Side-chain replacements in a minibinder against a Bacillus SseB domain protein

The target is an SseB N-terminal domain-containing protein from Bacillus, and the sequence used here may be a single domain of it. Its site combines nonpolar side chains from strands and loops with several acidic residues, and the 63-residue binder meets it with an N-terminal loop, a helix and a strand. All structures and binding effects described here are computed, not measured, and may be mistaken.

Target sequence: MSLLEISPLDEALVEALQNEEKRGYFYEILQKSNLFVVASVEGDTTVDEEGDLISTNNTQLQIHYFEMEEGLMLPLYSDLKHLEMVIPEECPYVSMNAVELLRTIDLEANVILNPGTKFQKLFVKEEIEAICDNSIFDVFTKKNK

Starting binder: VRLRFRRRSSTDEELLAIQAFSLLRVFGSLTVRFVAYGELYEVTNNPEAEDEEHAFSYERVFQ

Predicted complex (target, then binder):
């Protein structure tokens, strides 16, 4: 049953799309989630038992952006399965906490999560800023009073 | 933070072009640009293509 392979973030997104009151829950789950991005790494790394490179204090992340009419865009993925559906061959990627990743990216960039799927969500740069400083939750408090 | 990379290489511009294709489909855009190995690439939506295999093309552009 494929329902057991749907990530908690994917579930939270679908619920938030169907019920506005679930949007806060979605952002809570997002902040606890890891996201995947196609990227390169520079600097010091270590090697794990599977031969994958692991970051150190001197690791620099090189993220690849896409310039579009809609602005600077970065595709992200909620799990490796979504990434592998787009790029079925082995590719360089990083996985890191969503907030940490969003704080790392270009301030002008927008994010498209899981592009072309039913788990897709566009994050404009203003929303990204609000997620990173927790002000995204202020909207729910002010509107629900 | 856990950053994980595969040591096996693949063609980076080809991987980025695949992502660019998905973005063009999502937004319905005509072009998207990206940089790989210090070279600028432009991916173009080819709306008159006979199938998906020919719907998108990419080429290196001079800066």
């Amino acid at each position: 049953m494929s329902l057991l392979e749907i990530s908690p973030l994917d579930e939270a997104l679908v619920e938030a799309l169907q019920n506005e009151e679930k949007r806060g829950y979605f952002y809570e789950i997002l902040q606890k989630s890891n996201l995947f991005v196609v990227a390169s790494v520079e600097g010091d790394t270590t090697v794990d038992e599977e031969g994958d490179l692991i970051s150190t204090n001197n690791t620099q992340l090189q993220i690849h952006y896409f310039e579009m009419e809609e602005g600077l865009m970065l595709p992200l993925y909620s799990d490796l399965k979504h990434l592998e559906m787009v790029i079925p061959e082995e590719c360089p990627y990083v996985s890191m906490n969503a907030v940490e990743l969003l704080r790392t990216i270009d301030l002008e960039a927008n994010v498209i999560l899981n592009p072309g799927t039913k788990f897709q969500k566009l994050f404009v740069k203003e929303e990204i800023e609000a997620i990173c400083d927790n002000s995204i939750f202020d909207v729910f408090t002010k509107k629900n009073k | 933070v856990r950053l994980r990379f595969r040591r096996r290489s693949s063609t980076d511009e080809e991987l980025l072009a695949i992502q660019a294709f998905s973005l063009l489909r999502v937004f319905g855009s005509l072009t998207v640009r990206f940089v790989a190995y210090g070279e600028l690439y432009e991916v173009t939506n080819n709306p008159e293509a006979e199938d998906e295999e020919h719907a998108f093309s990419y080429e290196r552009v001079f800066q």

Each design is made from the current lead, initially the starting binder, and compared with it. Replacements are carried forward only where stated.

Leu15Ile alters a binder helix residue that rests on target Ile87 and Cys91. The replacement is predicted to be harmless, with no gain. Isoleucine keeps both contacts, suggesting that either branching pattern fits.

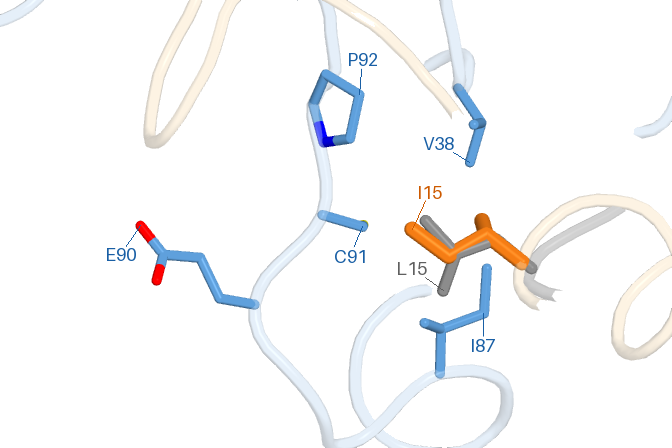
Leu15Ile near target Ile87 and Cys91, with the old side chain gray, the new one orange and target residues blue. Here and below, any dashes link polar atoms that lie close in one sampled model; the text goes by what most predictions agree on, which may be fewer bonds.

His54Thr changes a binder loop residue that has no lasting contact with the target. Predicted affinity stays about level. Threonine finds no partner either, as expected away from the interface.

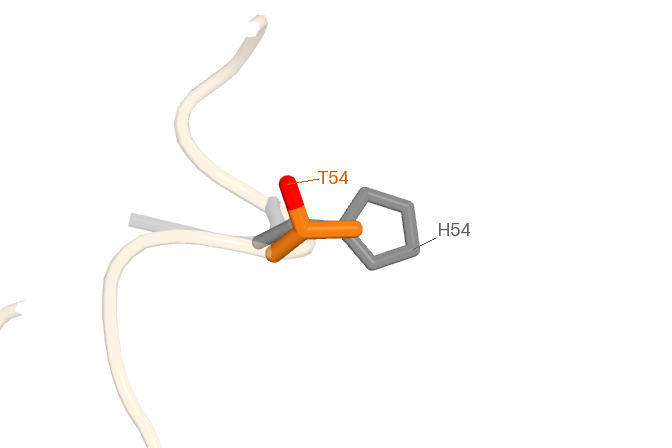
His54Thr, with no target residue near enough to draw.

Val32Lys replaces a binder strand residue lying against target Phe66 and Met68. This design is predicted to be severely damaging to binding. No reliable bound arrangement emerges, so new contacts cannot be assigned, but a long, charged side chain probably suits this nonpolar patch poorly.

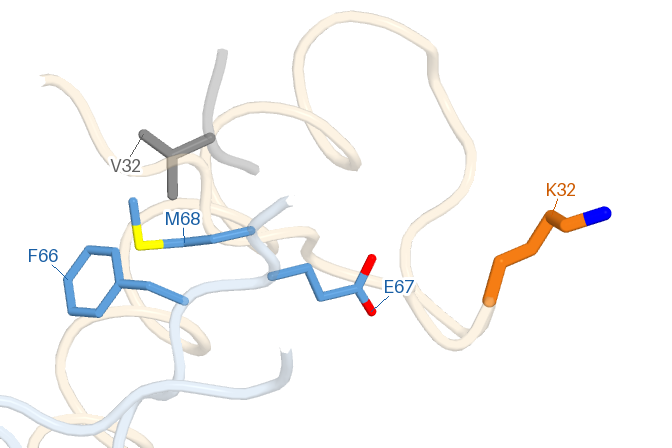
Val32Lys laid onto the earlier pose, beside target Phe66, Glu67 and Met68.

Val26Ile enlarges a binder helix residue touching target Pro115 and Gln120. The change is computed to be neutral. Isoleucine keeps Pro115 and exchanges Gln120 for target Gly116, apparently an even trade.

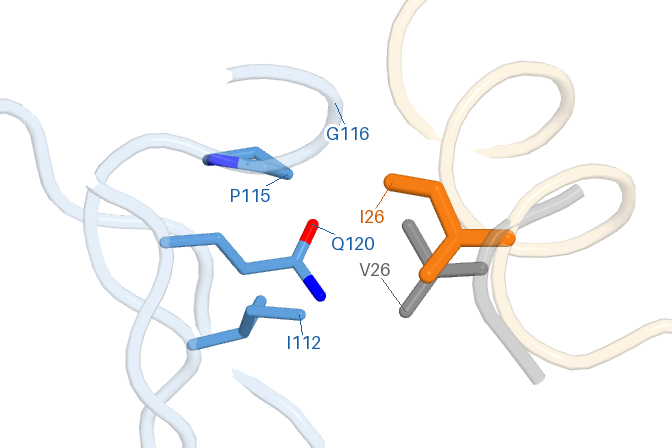
Val26Ile with target Pro115, Gly116 and Gln120.

Ser10Tyr/Leu16Phe changes a binder loop serine that grazes target Pro92 and a helix leucine seated on target His64 and Phe66. Predicted affinity falls. The tyrosine reaches target Glu89 and the phenylalanine adds target Ser40, but the binder shifts and its Leu23 loses target Pro75. The added bulk may unseat the helix, though neither replacement can be blamed alone.

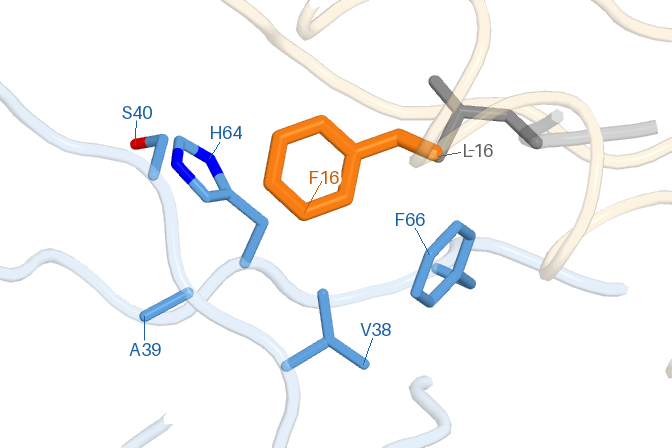
Leu16Phe with target Ser40, His64 and Phe66.

Asp12Met alters the start of the binder helix, where aspartate only brushes target Pro92. The replacement is computed to be favorable, and this design becomes the current lead. Methionine settles against target Ser40 and Pro92, while binder Ser10 gains a hydrogen bond to target Glu89. A flexible nonpolar chain likely covers a surface that a short, strongly hydrated carboxylate cannot use.

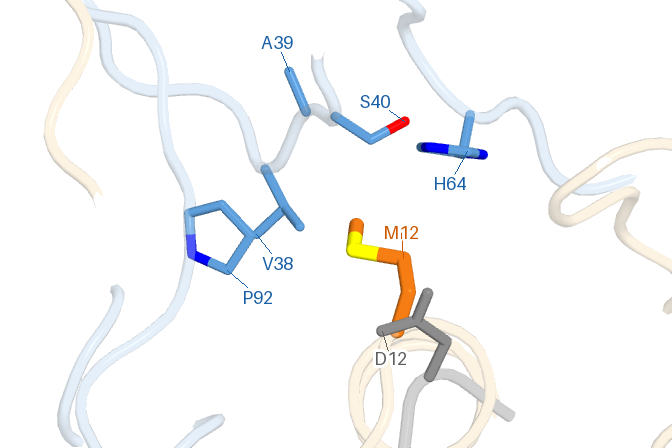
Asp12Met with target Ser40, His64 and Pro92.

Phe27Val/Arg33Lys replaces a binder helix residue contacting target Met68, Glu70 and Met73, and a strand residue whose backbone pairs with that of target Glu67. Together they are predicted to be harmful. Lysine preserves the backbone hydrogen bond, whereas valine reaches only Met68. Loss of the ring's broad contact is the likelier cause, although the pair does not isolate it.

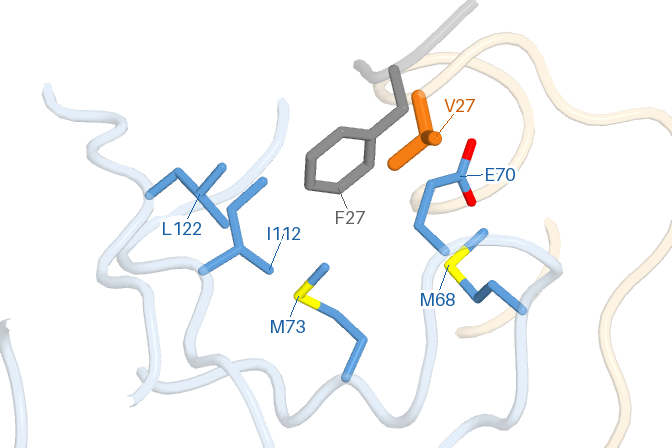
Phe27Val with target Met68, Glu70 and Met73.

Val35Asn changes a binder strand residue whose backbone forms a hydrogen bond to target His64. Predicted affinity falls steeply, and the binder can no longer be placed with confidence. A backbone contact does not explain this. Asparagine favors strands much less than valine does, so the binder's own structure may suffer.

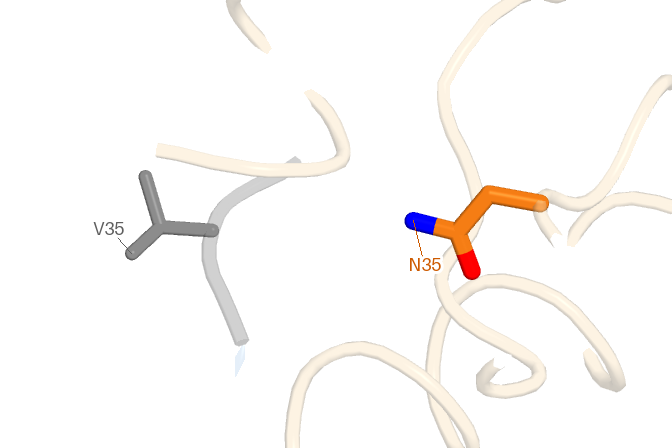
Val35Asn laid onto the earlier pose, with no target residue near enough to draw.

Val35Arg replaces the same valine, with its backbone bond to target His64. It is predicted to be tolerated, without advantage. Arginine retains that bond and forms a salt bridge with target Glu67, while binder Arg6 loses one with target Glu90. Valine itself is evidently dispensable, perhaps because arginine also sits comfortably in a strand.

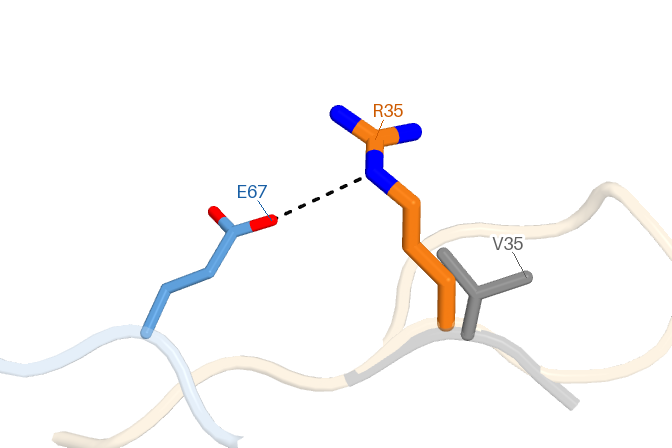
Val35Arg with target Glu67.

Ile18Met/Asn45Arg alters a binder helix residue touching target Val86 and Ile87, and a second-strand residue with no stable target contact. Predicted affinity rises, and both replacements join the current lead. Methionine touches Ile87, and arginine stays off the target. Binder Gln19 and Ser22 now meet Val86, and binder Phe5 gains a backbone hydrogen bond with target Leu53. A subtly better seating may be responsible, but the credit cannot be divided.

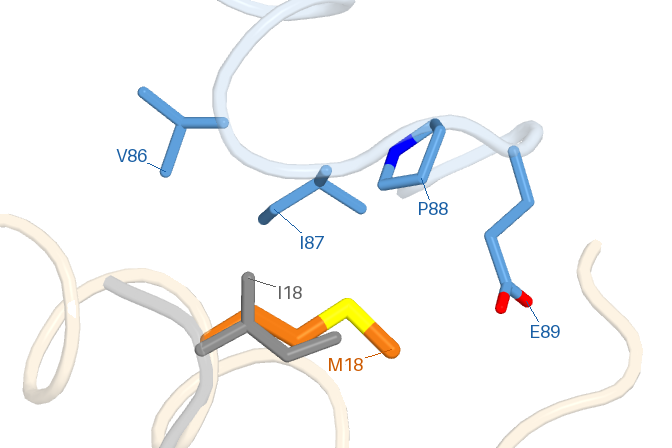
Ile18Met with target Val86, Ile87, Pro88 and Glu89.

Arg4His replaces a binder loop residue that forms salt bridges with target Asp48 and Asp52. Computed binding hardly changes. Histidine instead lies against target Tyr93 and pairs with its backbone. These contacts may compensate, or the salt bridges may be worth little, as is common where water competes.

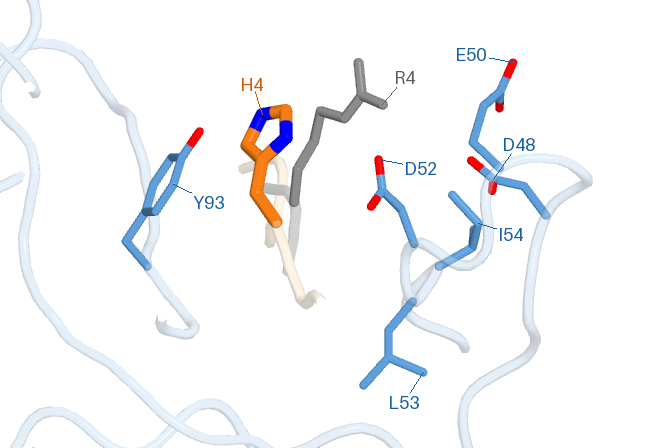
Arg4His with target Asp48, Asp52 and Tyr93.

Leu3Ile reshapes a binder loop residue resting on target Leu61 and Val94. It is predicted to be harmless but no better. Isoleucine retains only Leu61, which suggests that an exact fit matters little here.

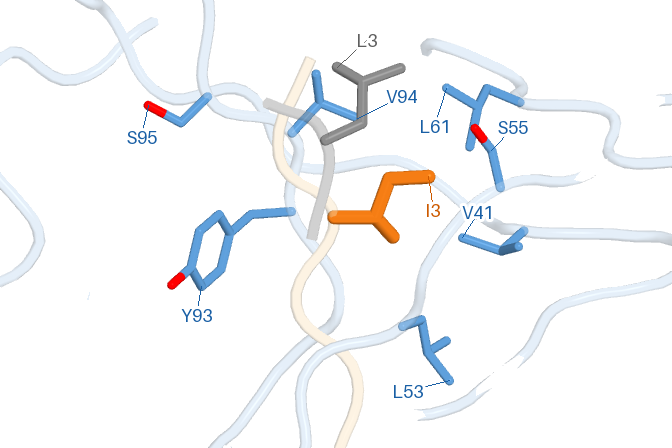
Leu3Ile with target Leu53, Leu61 and Val94.

Leu3Met/Leu23Phe changes that same loop leucine and a binder helix leucine nestled among target Phe66, Met68, Met73 and Pro75. The combination is computed to be strongly unfavorable. Both new residues touch more of the target, methionine adding Val41 and Leu53 among others, and phenylalanine adding Ile112. Yet binder Phe27 loses target Met73, and hydrogen bonds from binder Phe5 and Ser29 to target Leu53 and Glu70, respectively, disappear. Either replacement may be gaining contact at its neighbors' expense.

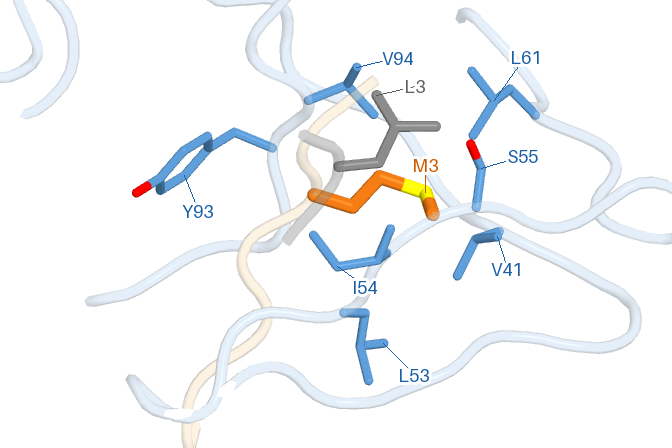
Leu3Met, with the old binder laid onto the new pose, near target Val41, Leu53, Leu61 and Val94.

Leu23Tyr changes only the helix leucine held by target Phe66, Met68, Met73 and Pro75. Predicted affinity falls sharply. Tyrosine keeps just the methionines, while binder Leu16 loses Phe66 and binder Phe27 loses Met68. The pocket seems ill suited to an aromatic ring, which would also fit the preceding design, and burying a hydroxyl may add a cost.

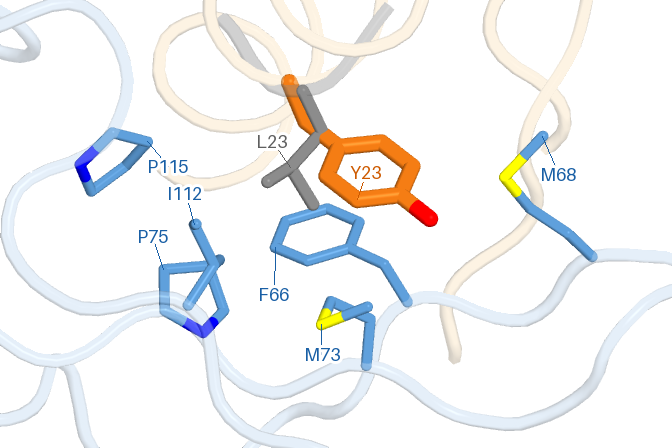
Leu23Tyr with target Phe66, Met68, Met73 and Pro75.

Arg2Asp reverses the charge of a binder loop residue that skims target Ile54 and Ser95. The reversal is computed to make little difference. Aspartate has only glancing contact with target Tyr93, so the position is probably too peripheral for charge to count.

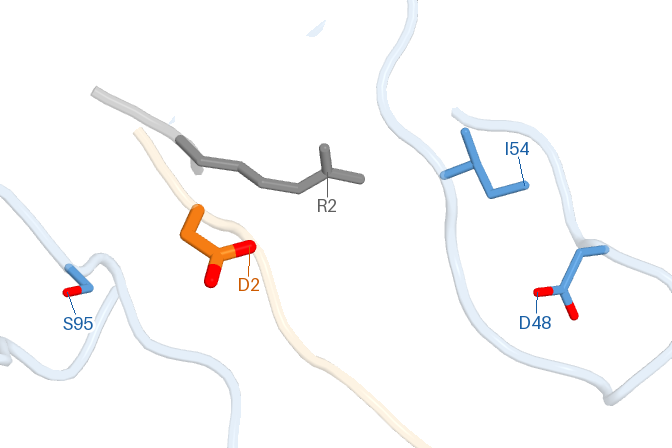
Arg2Asp with target Asp48, Ile54 and Ser95.

Met12Ser shortens the binder residue covering target Ser40 and Pro92. The replacement is predicted to be harmful. Serine makes no lasting contact, and binder Ser10 and Val35 lose their hydrogen bonds to the target. Since both serine and aspartate trail methionine, its benefit likely comes from nonpolar packing and not merely from removing a charge.

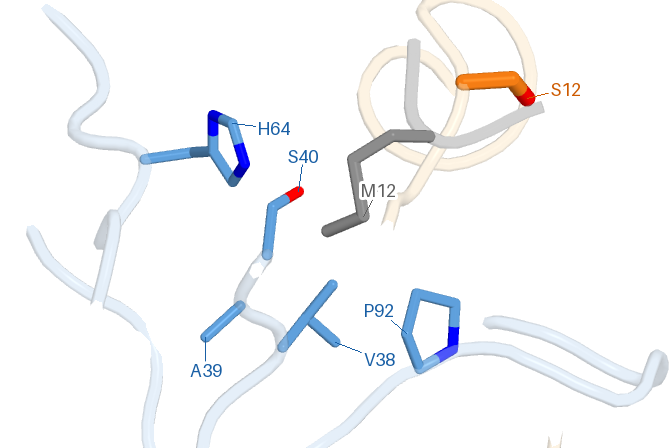
Met12Ser with target Ser40, His64 and Pro92.

Val26Leu lengthens the binder helix residue that touches target Pro115 in the current lead. Predicted affinity holds steady. Leucine also reaches target Ile112 and Gln120, but as with isoleucine, extra bulk here seems to earn nothing.

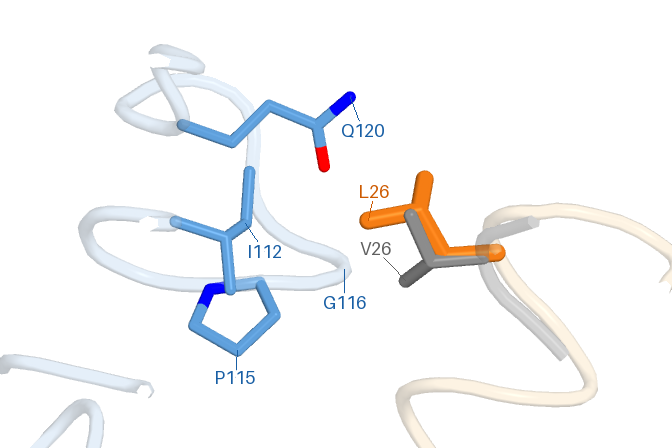
Val26Leu with target Ile112, Pro115 and Gln120.

Arg6Tyr replaces a binder loop residue that, in the current lead, forms a salt bridge with target Asp52. The change is predicted to be tolerated, with no improvement. Tyrosine lies against target Glu90 and Cys91 instead, again suggesting that this loop can trade partners cheaply.

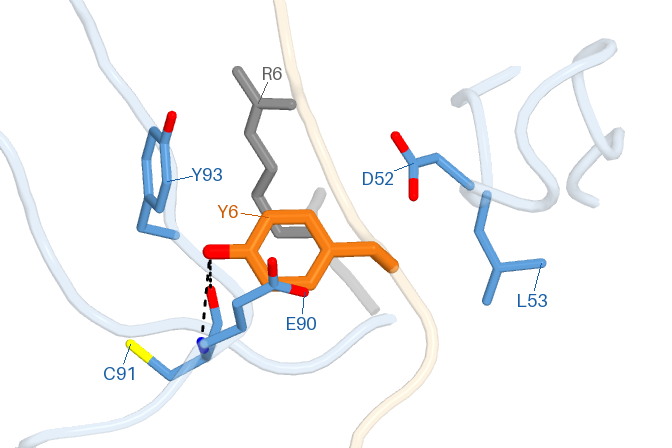
Arg6Tyr with target Asp52, Glu90 and Cys91.

Val32Ala trims the binder strand residue lying against target Phe66 and Met68. It is predicted to be advantageous and enters the current lead. Alanine touches only Met68, but binder Leu23 gains target Pro115 and binder Phe27 gains target Leu122, while binder Gln19 loses target Val86. A smaller side chain may let the helix settle closer, consistent with the poor result for lysine.

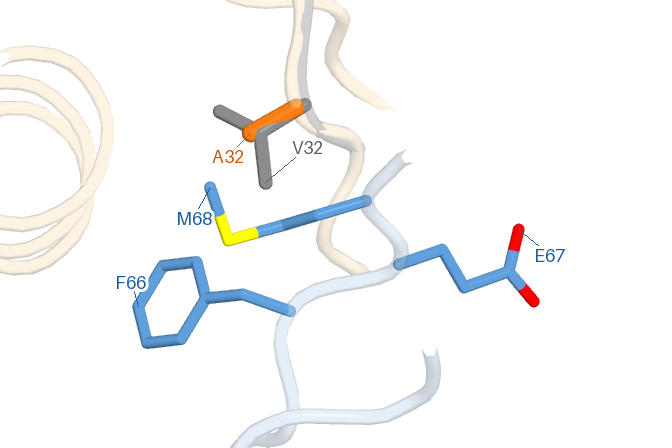
Val32Ala with target Phe66, Glu67 and Met68.

The best design overall carries Asp12Met/Ile18Met/Val32Ala/Asn45Arg. Its predicted binding is far better than that of the starting binder, and its interface is modeled with confidence.

Final binder: VRLRFRRRSSTMEELLAMQAFSLLRVFGSLTARFVAYGELYEVTRNPEAEDEEHAFSYERVFQ

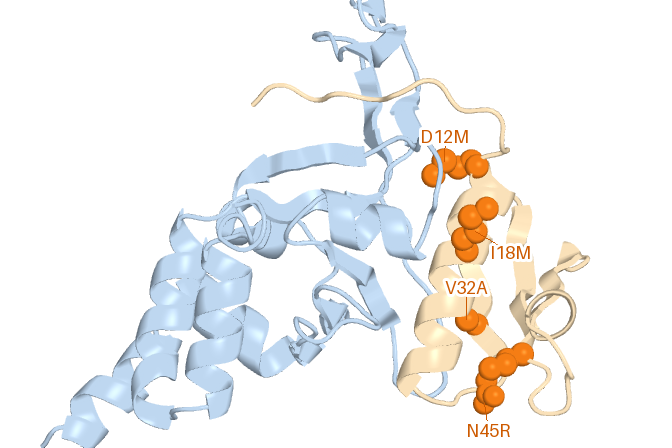
The whole final complex, with the target pale blue, the binder pale orange and side chains that differ from the start as orange spheres.

The predictions favor a binder whose helix presents nonpolar side chains of well-matched size. On the binder, that means methionine at 12 over target Ser40 and Pro92, leucine at 23 among target Phe66, Met68, Met73 and Pro75, and probably leucine at 16 and phenylalanine at 27. Binder Met18 and Arg45 are supported only as a pair. The neighboring binder strand does best with a small residue at 32 and a strand-compatible one at 35, its backbone bonding to target Glu67 and His64. Binder Phe5, against target Val41 and Leu53, and binder Gln19, hydrogen-bonded to target Tyr77, also sit in the modeled interface, though neither is varied.

The predictions argue against tyrosine, and possibly any aromatic ring, at binder position 23, lysine at 32, asparagine at 35 and short polar residues at 12. The single replacements at binder positions 2, 3, 4, 6, 15, 26 and 54 change little. Added contacts alone are a poor guide: the favored side chains appear to be those that fit while leaving their neighbors well seated.